# A minibinder for a 4-vinyl reductase 4VR domain-containing protein

The target is a 4-vinyl reductase 4VR domain-containing protein. Its binding site is built mainly from helices and neighbouring loops, with both nonpolar and charged side chains. The binder is a helical miniprotein of 87 residues.

Target sequence: MNHQERKVKGTFLIALAMIINHRKDIDWAGQSELTEQDLKRIKERILASAWYELDFFERMGDAVYKLVGGARPEGAYEFGEGIMWRILSDVYKSSLLKGNPQEALTRFSQLYHGIFFNTGKAEFQPTDSGGIFTIADPYGIPTQESFGYMIKSLLAKIVRENQGKNVQVVCEQEDKFKTEKLNSISYQISWE

Starting binder sequence: VVEELTEEEIEALREQVEKHGGIKDKFFGKLFDMAFKVIDKKMKKAIKKLGIDDDKDEDKKKEIYLQIFQQVFDQLMEILEEYEAEQ

Co-folded model of the target and the binder:
């Protein structure tokens, strides 16, 4: 991928747009990187099935993470496993509700490029009772702090919803989310 | 092509906005819960009406879900704008 614009499916944006439009108490233009044009697009309409600029997604995700999620991992976890899981599991039920955590994680990784994003990739390498889930993009992980935590919560939720118990998801790179631009994030996943 | 939202479905969304349209939920948990309930009910009706095999027509189900999801969230946004204008 050389100079192709990086894009994301509107499915990832529509809940963010709803939050931004409803939280009128927040000065989005003054307290975030959302532009006046961004706010106009959010107010007019986001199409779940359309493709949008990745930078637009990054500004929306960062704004919600900081101004609604409290700039804390727990905010991203709540959004990921609560709202995003519901959307993804309903749309991609046959891929994400397999009754087998390793199969579901493999299928989730296959949705990343071509369905969720036109950039980057995800891979799942299974082990005996777990595996390693990696997201990678040579141009950087989009909104890596908030997205990195959101993915962590989604991975745990996928395992729990596919009969994995006592799931643990460990990312040793979390201390770098704010300090370095990461081209990949790896998650060590285990369950019983 | 999915059917338009019924007046019953619209009224269900409006009732939730009247209850929860203020600044109360961190991520709109209650509004999203109702929106997803309307989506789920409408999705079940569409599957039944169109005769879609739950096990075999996953791509078609994805298309229908996204259309219904879009309808419900568009309507919810419209209702929220009306609510805010009345405050």
């Amino acid at each position: 991928m050389n100079h192709q614009e990086r894009k994301v499916k509107g499915t990832f944006l529509i809940a963010l747009a709803m939050i931004i439009n409803h939280r009128k108490d927040i000065d989005w233009a003054g307290q975030s990187e959302l532009t006046e044009q961004d706010l106009k697009r959010i107010k007019e309409r986001i199409l779940a099935s359309a493709w949008y600029e990745l930078d637009f997604f990054e500004r929306m995700g960062d704004a919600v993470y900081k101004l609604v999620g409290g700039a804390r991992p727990e905010g991203a976890y709540e959004f990921g496993e609560g709202i995003m899981w519901r959307i993804l599991s309903d749309v991609y039920k046959s891929s994400l509700l397999k009754g087998n955590p390793q199969e579901a994680l493999t299928r989730f990784s296959q949705l990343y490029h071509g369905i969720f994003f036109n950039t980057g990739k995800a891979e799942f390498q299974p082990t005996d009772s777990g595996g390693i889930f990696t997201i990678a993009d040579p141009y950087g992980i989009p909104t890596q702090e908030s997205f990195g935590y959101m993915i962590k919560s989604l991975l745990a939720k996928i395992v729990r919803e596919n009969q994995g118990k006592n799931v643990q998801v460990v990312c040793e790179q979390e201390d770098k989310f704010k300090t370095e631009k990461l081209n990949s994030i790896s998650y060590q996943i285990s369950w019983e | 092509v999915v059917e338009e939202l019924t007046e019953e479905e619209i009224e269900a969304l409006r009732e939730q906005v009247e209850k929860h349209g203020g600044i109360k939920d961190k991520f709109f948990g209650k509004l999203f819960d109702m929106a997803f309930k309307v989506i789920d009910k409408k999705m079940k009706k569409a599957i039944k009406k169109l005769g879609i095999d739950d096990d075999k027509d996953e791509d078609k189900k994805k298309e229908i879900y996204l259309q219904i999801f879009q309808q419900v969230f568009d309507q919810l946004m419209e209702i929220l704008e009306e609510y805010e204008a009345e405050q």

All structures and binding changes here are computed predictions, not experimental observations. Each mutant is made from the current lead, initially the starting binder, and compared with it. Mutations are always in the binder.

## The helical face and its borders

The first mutant carries Y65->W in binder helix 3, where the tyrosine hydrogen-bonds to target D90 and rests against D90 and V91. Its predicted grip on the target is no tighter or looser than before, so the lead stands. The tryptophan gives up the hydrogen bond but adds target I87 to its neighbours, while binder D74 stops packing against target R45. The extra nonpolar contact may roughly repay these losses.

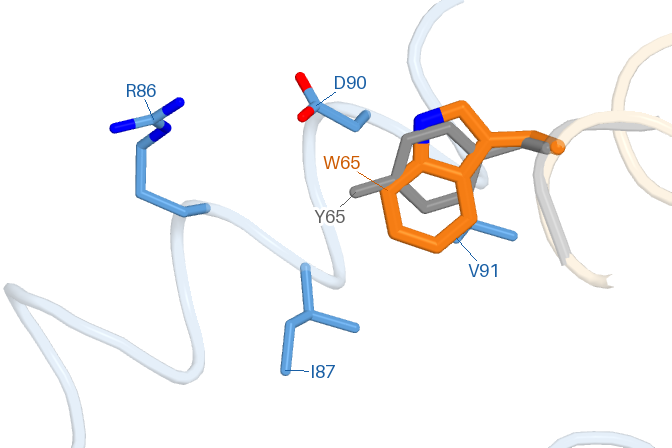
Y65->W beside target R86, I87, D90 and V91, with the old side chain in gray, the new one in orange and target residues in blue. Throughout, dashed lines are the polar contacts of just the one model drawn; the text follows the consensus of the predictions, so the two can differ.

The next mutant pairs K26->S, in a binder loop, with D40->W in helix 2. K26 forms a salt bridge with target E78, and D40 forms one with target R86 while lying near the like-charged D90. Per the model, the pair probably impairs recognition severely, and it is dropped. The mutant cannot be placed reliably on the target, so its contacts are unknown. Removing the charge pairs is a plausible cause, as is the bulk of tryptophan.

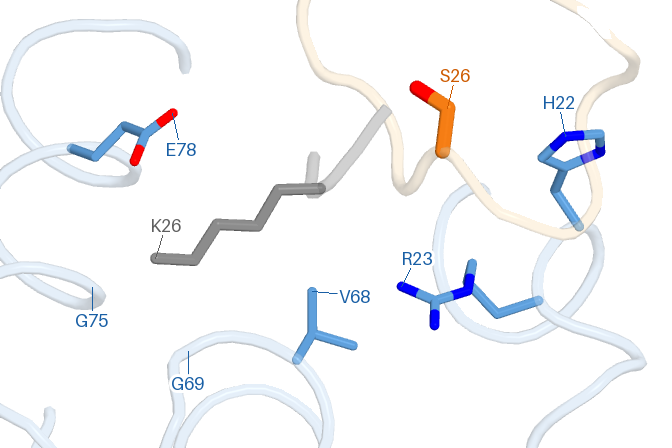
K26->S, with the mutant overlaid on the earlier design's pose, near target V68, G75 and E78.

E58->F and Q70->M both alter helix 3. E58 lies against target S94, while Q70 touches target L47 and hydrogen-bonds to the backbone of I46 and A48. The likely effect, as modelled, is weaker binding, and neither is kept. F58 only grazes S94, and M70 turns to target I14. Binder F69 also loses target A48, although binder D54 gains a salt bridge to target K93. Methionine cannot reproduce an amide's hydrogen bonds, which may explain part of the decline, but the mutations are not tested separately.

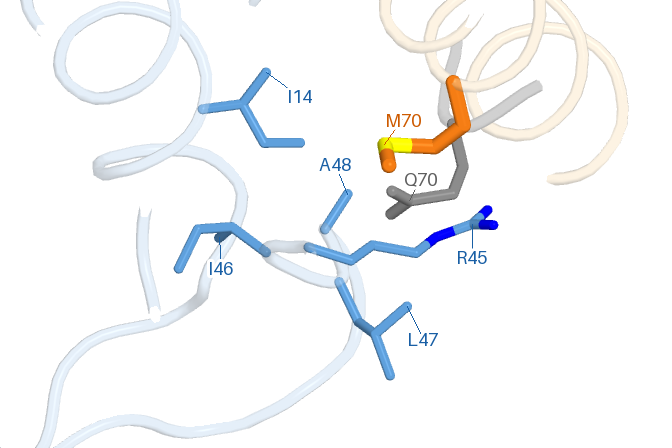
Q70->M beside target I14 and the loop from R45 to A48.

Farther along helix 3, M77->R replaces a methionine that sits against target M18 and N21. This mutant's predicted grip is far tighter than before, and it becomes the current lead. The arginine lies along target K43 and hydrogen-bonds to its backbone, and binder E84 now touches and hydrogen-bonds to target H22. A long side chain tipped with hydrogen-bond donors seems well suited to reaching this target loop, and the new contact at E84 may add to the gain.

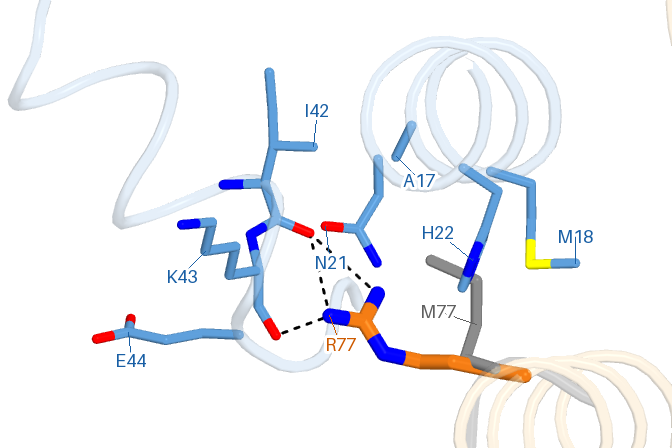
M77->R among target M18, N21, H22 and K43.

## The nonpolar patch around target I87

F69->A shortens a helix 3 side chain that contacts target T11, I14, A48 and I87. According to the model, it probably does great harm to recognition, so F69 stays. Alanine makes no lasting contact. Hydrogen bonds from binder R77 to target K43 and from the binder K26 backbone to target R23 also disappear. Removing the ring probably leaves a hollow between the proteins and unsettles the wider fit.

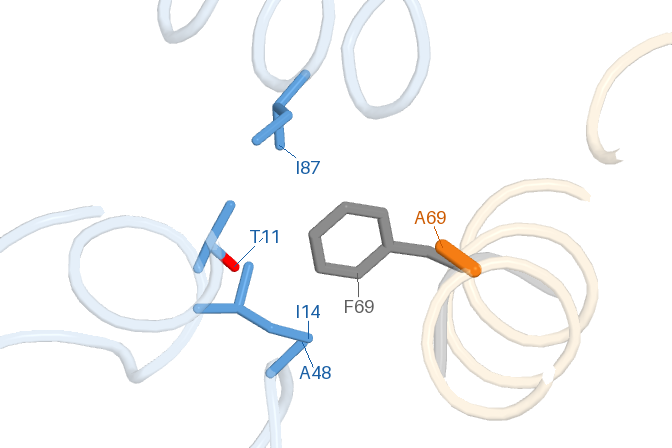
F69->A facing target T11, I14, A48 and I87.

In helix 2, F36->E replaces a ring resting on target I83, R86 and I87. The expected effect is that binding gets much weaker, and the mutation is discarded. The glutamate loses those partners and sits against target D90, forming no salt bridge with R86. Binder R77 again loses its hydrogen bond. The likely cost is twofold: nonpolar surface is uncovered, and negative charges are brought together.

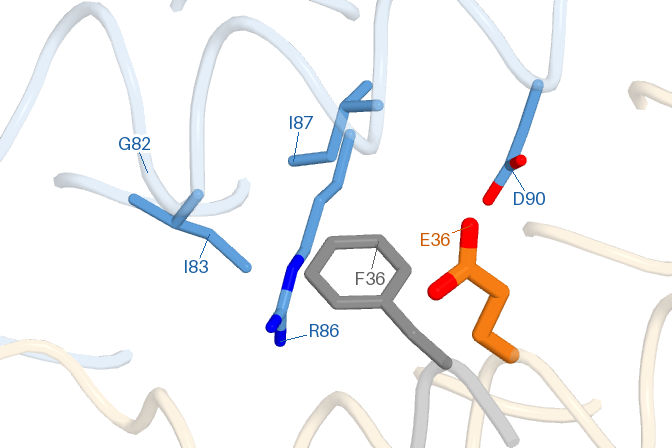
F36->E beside target I83, R86, I87 and D90.

F69->L returns to the phenylalanine that touches target T11, I14, A48 and I87. The mutant's computed grip is about the same as before, and the lead is unchanged. Leucine only brushes I14, A48 and I87, while binder F73 gains target A15 and several polar contacts shift. Set beside alanine, this suggests that the position needs nonpolar bulk but not necessarily a ring, though such light contacts do not fully explain the tolerance.

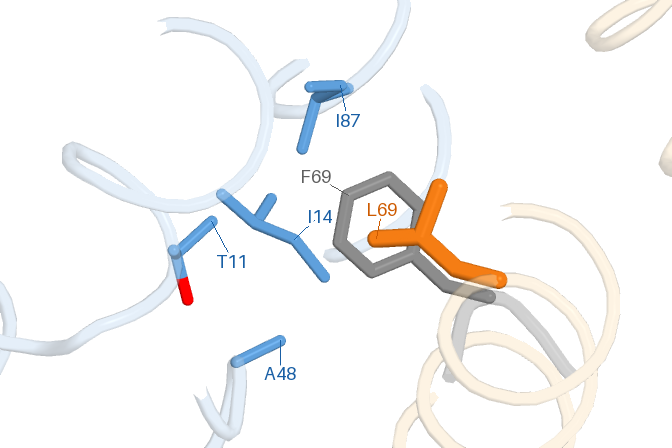
F69->L facing target T11, I14, A48 and I87.

## The rim along target H22 and the K43 to S49 loop

R77->N and E84->G change two helix 3 residues that hydrogen-bond to the target, at the K43 backbone and at H22 respectively. Per the model, the pair probably impairs recognition, and it is set aside. N77 only skims target M18 and N21, and G84 has no stable partner. Asparagine is presumably too short to reach the loop, and glycine both lacks a side chain and tends to loosen helices. Either could account for the loss.

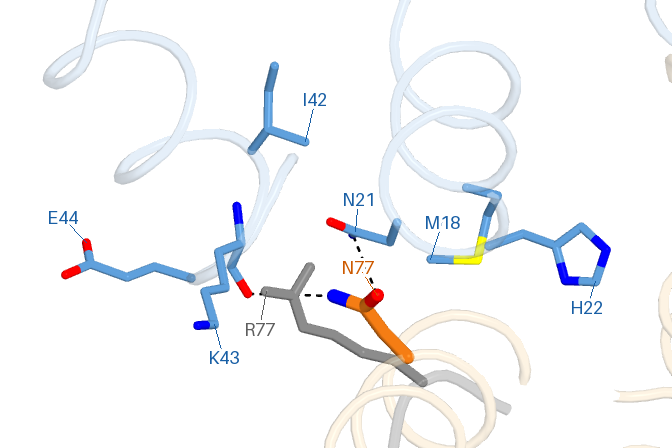
R77->N among target M18, N21, H22 and K43.

Another mutant combines E9->D, at a helix 1 position with no steady target contact, and L66->Q, at a helix 3 position touching target T11. The predicted effect is that binding gets stronger, and both mutations enter the current lead. D9 remains out of contact, while Q66 settles against target S49. A polar amide may suit this serine-bearing loop better than leucine does, but no new hydrogen bond appears, and an indirect contribution from D9 cannot be excluded.

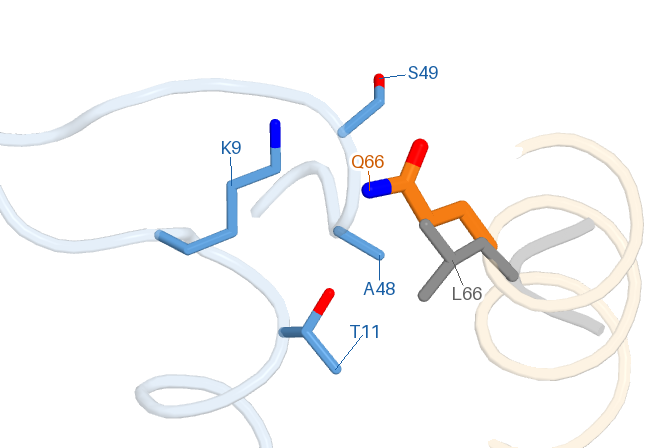
L66->Q near target K9, T11, A48 and S49.

## The binder's loop and helix 2

I23->Q and K26->W both fall in the binder loop. In the current lead, I23 has no persistent target contact and K26 leans on target V68. The mutant's modelled grip is neither tighter nor looser, so it is not carried forward. Q23 makes a backbone hydrogen bond to target H22, and W26 spreads over target V64, V68, G69 and G75, hydrogen-bonding to the G75 backbone. However, binder F27 loses V64 and G75. The tryptophan appears partly to take over surface that its neighbour already covers.

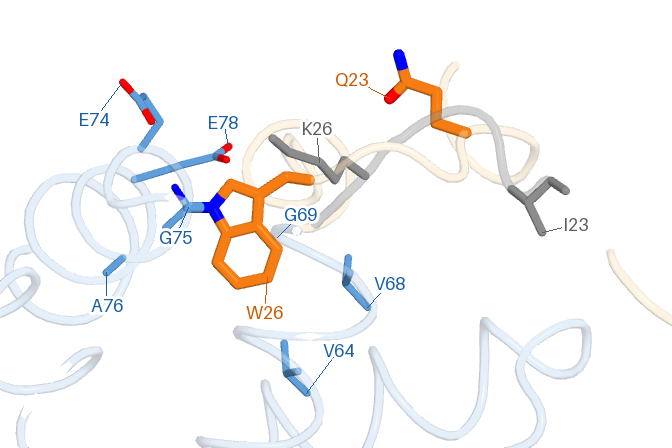
K26->W and I23->Q, shown with target V64, V68, G69 and G75.

F36->W and D74->W put tryptophans in helices 2 and 3. F36 covers target I83, R86 and I87, and D74 lies against target R45 in a salt bridge. The model indicates that recognition is probably much impaired, and the lead stands. W36 retains only R86, W74 touches R45 without the charge pairing, and binder F32 loses target M18. An ill-fitting larger ring and a missing salt bridge could each contribute.

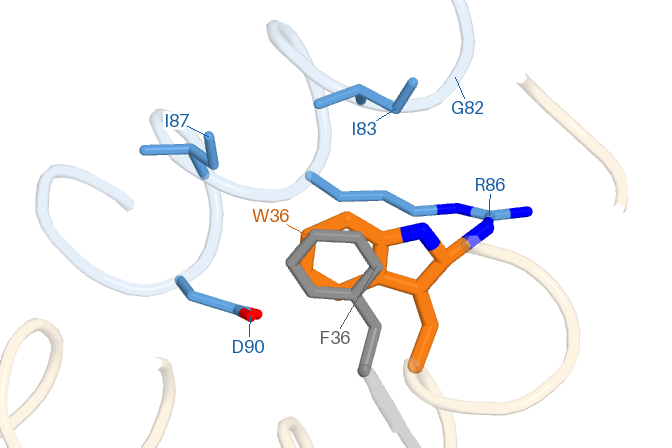
F36->W beside target I83, R86, I87 and D90.

D40->E lengthens a helix 2 acid that lies near target D90. The likely effect, as computed, is that binding gets neither stronger nor weaker, and the lead keeps its aspartate. The glutamate is still close to D90, so any repulsion presumably persists. Elsewhere, binder K26 comes near the like-charged target R72.

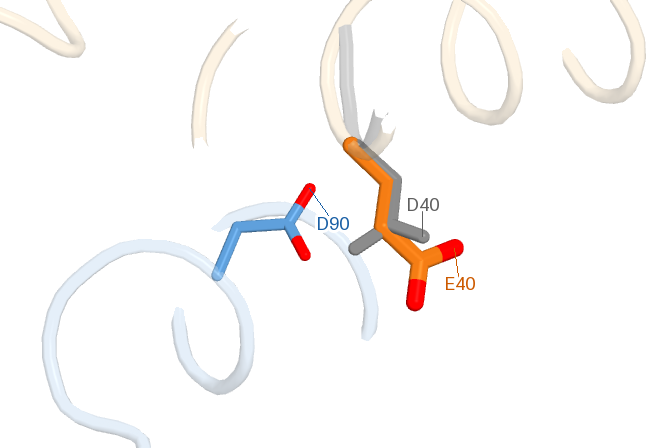
D40->E opposite target D90.

The next mutant joins F28->M to the same D40->E. F28, in the binder loop, touches target M18, I19, H22 and R23, while D40 neighbours target D90. The predicted grip is tighter than before, and this mutant becomes the current lead with both mutations. M28 keeps M18, I19 and H22 but not R23, and E40 remains near D90. Since D40->E alone is neutral, the gain probably depends on F28->M. A flexible methionine may fit this surface more comfortably than a rigid ring, although the contacts show no clear reason.

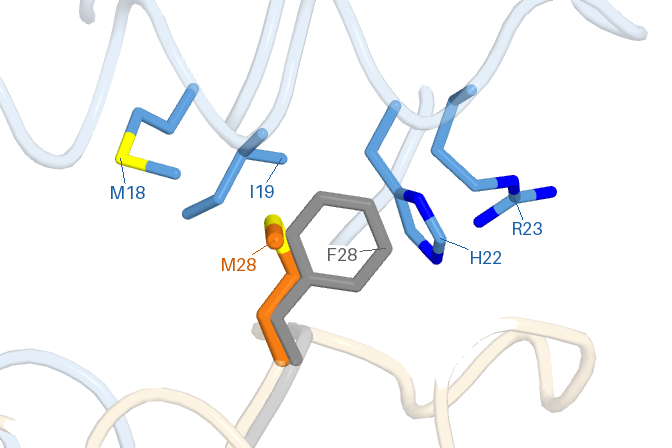
F28->M against target M18, I19, H22 and R23.

## The surfaces around target M18 and D90 to S95

M28->L comes with Y65->R. M28 contacts target M18, I19 and H22, and Y65 lies across target I87, D90 and V91. Per the model, the pair probably impairs recognition, and neither is retained. Leucine keeps the methionine's partners. R65 forms a salt bridge with D90 but leaves I87 and V91 and approaches the positive target K93, while binder F32 and F36 lose target I19 and I83 respectively. The salt bridge may not repay the lost packing, though the branched leucine could share the blame.

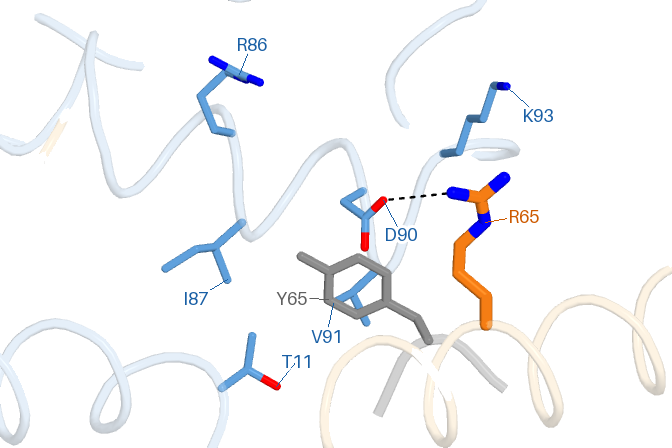
Y65->R among target I87, D90, V91 and K93.

G21->K alters a loop glycine that just reaches target H22, and E58->D shortens a helix 3 side chain hydrogen-bonded to target S95. Together their expected effect is weaker binding, so the lead is unchanged. K21 finds no steady partner, D58 only brushes target Y92, S94, S95 and L111, and binder L80 loses target H22. Aspartate may be too short to hold the hydrogen bond, and replacing glycine may restrict the loop.

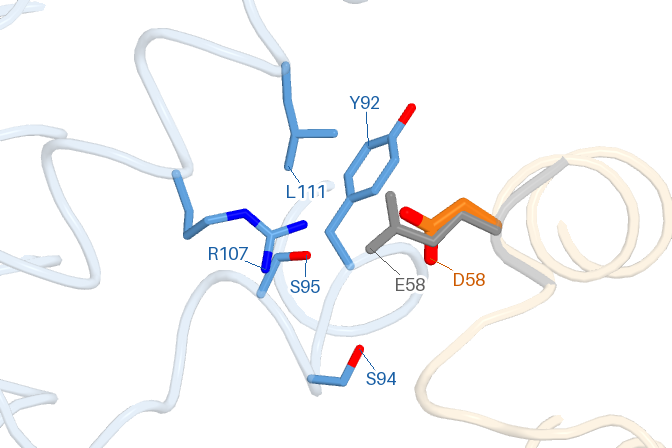
E58->D near target Y92, S94, S95 and L111.

F32->W in helix 2 is paired with D54->L in a loop. F32 sits on target A15, M18, I19 and I83, and the D54 backbone hydrogen-bonds to target S94. The mutant's predicted grip is looser than before, and it is dropped. L54 preserves the backbone bond, but W32 loses I19. Binder Q70 and L80 also lose packing against target A48 and H22 respectively. The larger ring may shift the helices slightly, though losing the charge at position 54 could matter too.

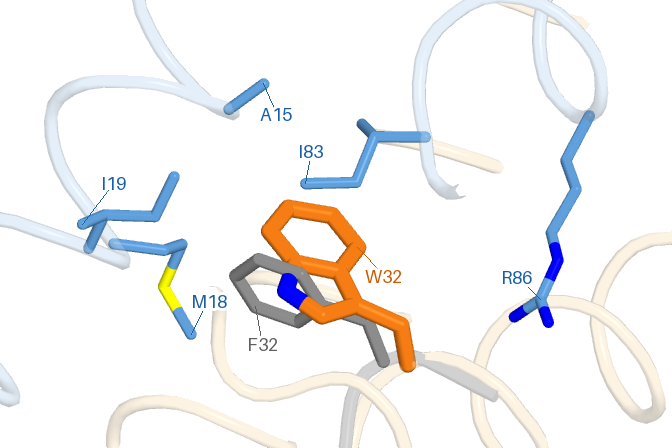
F32->W against target A15, M18, I19 and I83.

L76->F and E84->Q both lie in helix 3. L76 touches target M18, while E84 hydrogen-bonds to target H22 and forms a salt bridge with target K24. In the model, the pair probably weakens recognition, and it is not adopted. F76 still touches only M18, and Q84 hydrogen-bonds to both the side chain and backbone of H22 but loses the salt bridge. The missing charge or crowding by the ring may be responsible.

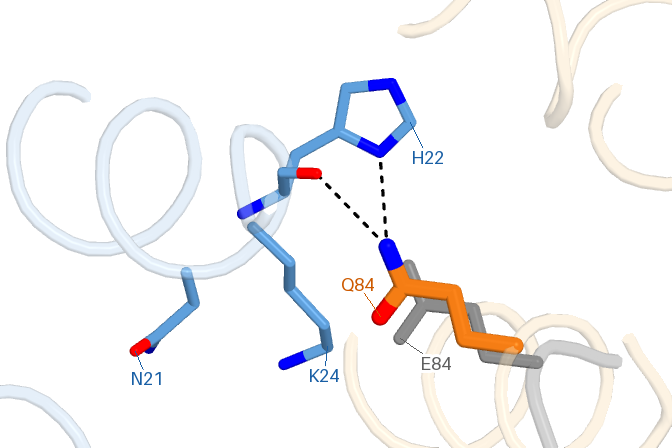
E84->Q beside target N21, H22 and K24.

## The interface as a whole

The best design carries E9->D, F28->M, D40->E, L66->Q and M77->R. It is predicted to bind far better than the starting binder, and its interface is modelled with confidence.

Final binder sequence: VVEELTEEDIEALREQVEKHGGIKDKFMGKLFDMAFKVIEKKMKKAIKKLGIDDDKDEDKKKEIYQQIFQQVFDQLREILEEYEAEQ

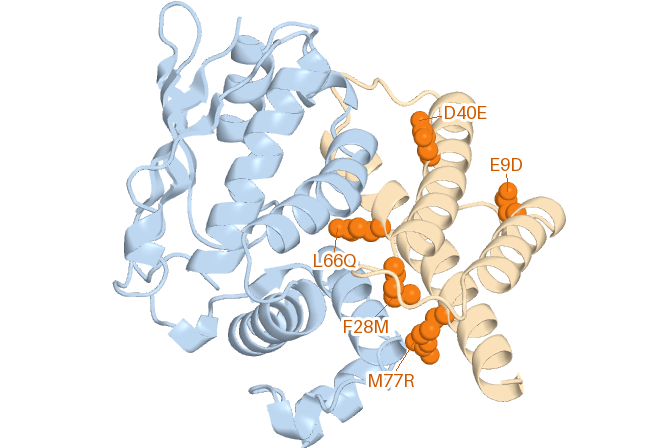
The whole final complex, with the target in pale blue, the binder in pale orange and side chains that differ from the start as orange spheres.

The predictions favor a nonpolar centre in which binder F27, M28, F32, F36, F69 and F73 cover target I14, M18, I19, V68, I83 and I87. Position 69 needs bulk, whether phenylalanine or leucine, and position 65 accepts tyrosine or tryptophan. Of the residues tried, phenylalanine fares best at 32 and 36, and methionine at 28.

Around this centre, they favor polar binder side chains able to reach their partners: Q70 to the backbone of target I46 and A48, D74 to target R45, E58 to target S95, and E84 to target H22 and K24. Support for these, and for glutamine at 66, comes from paired mutations. Arginine at 77 gives the clearest single predicted gain, although its contact with target K43 is not evident in the final model.

The predictions argue most directly against a small residue at binder position 69 or an acid at 36. Less directly, they disfavor tryptophan at 32, 36 or 40, arginine at 65, and stripping hydrogen bonds or salt bridges from the rim.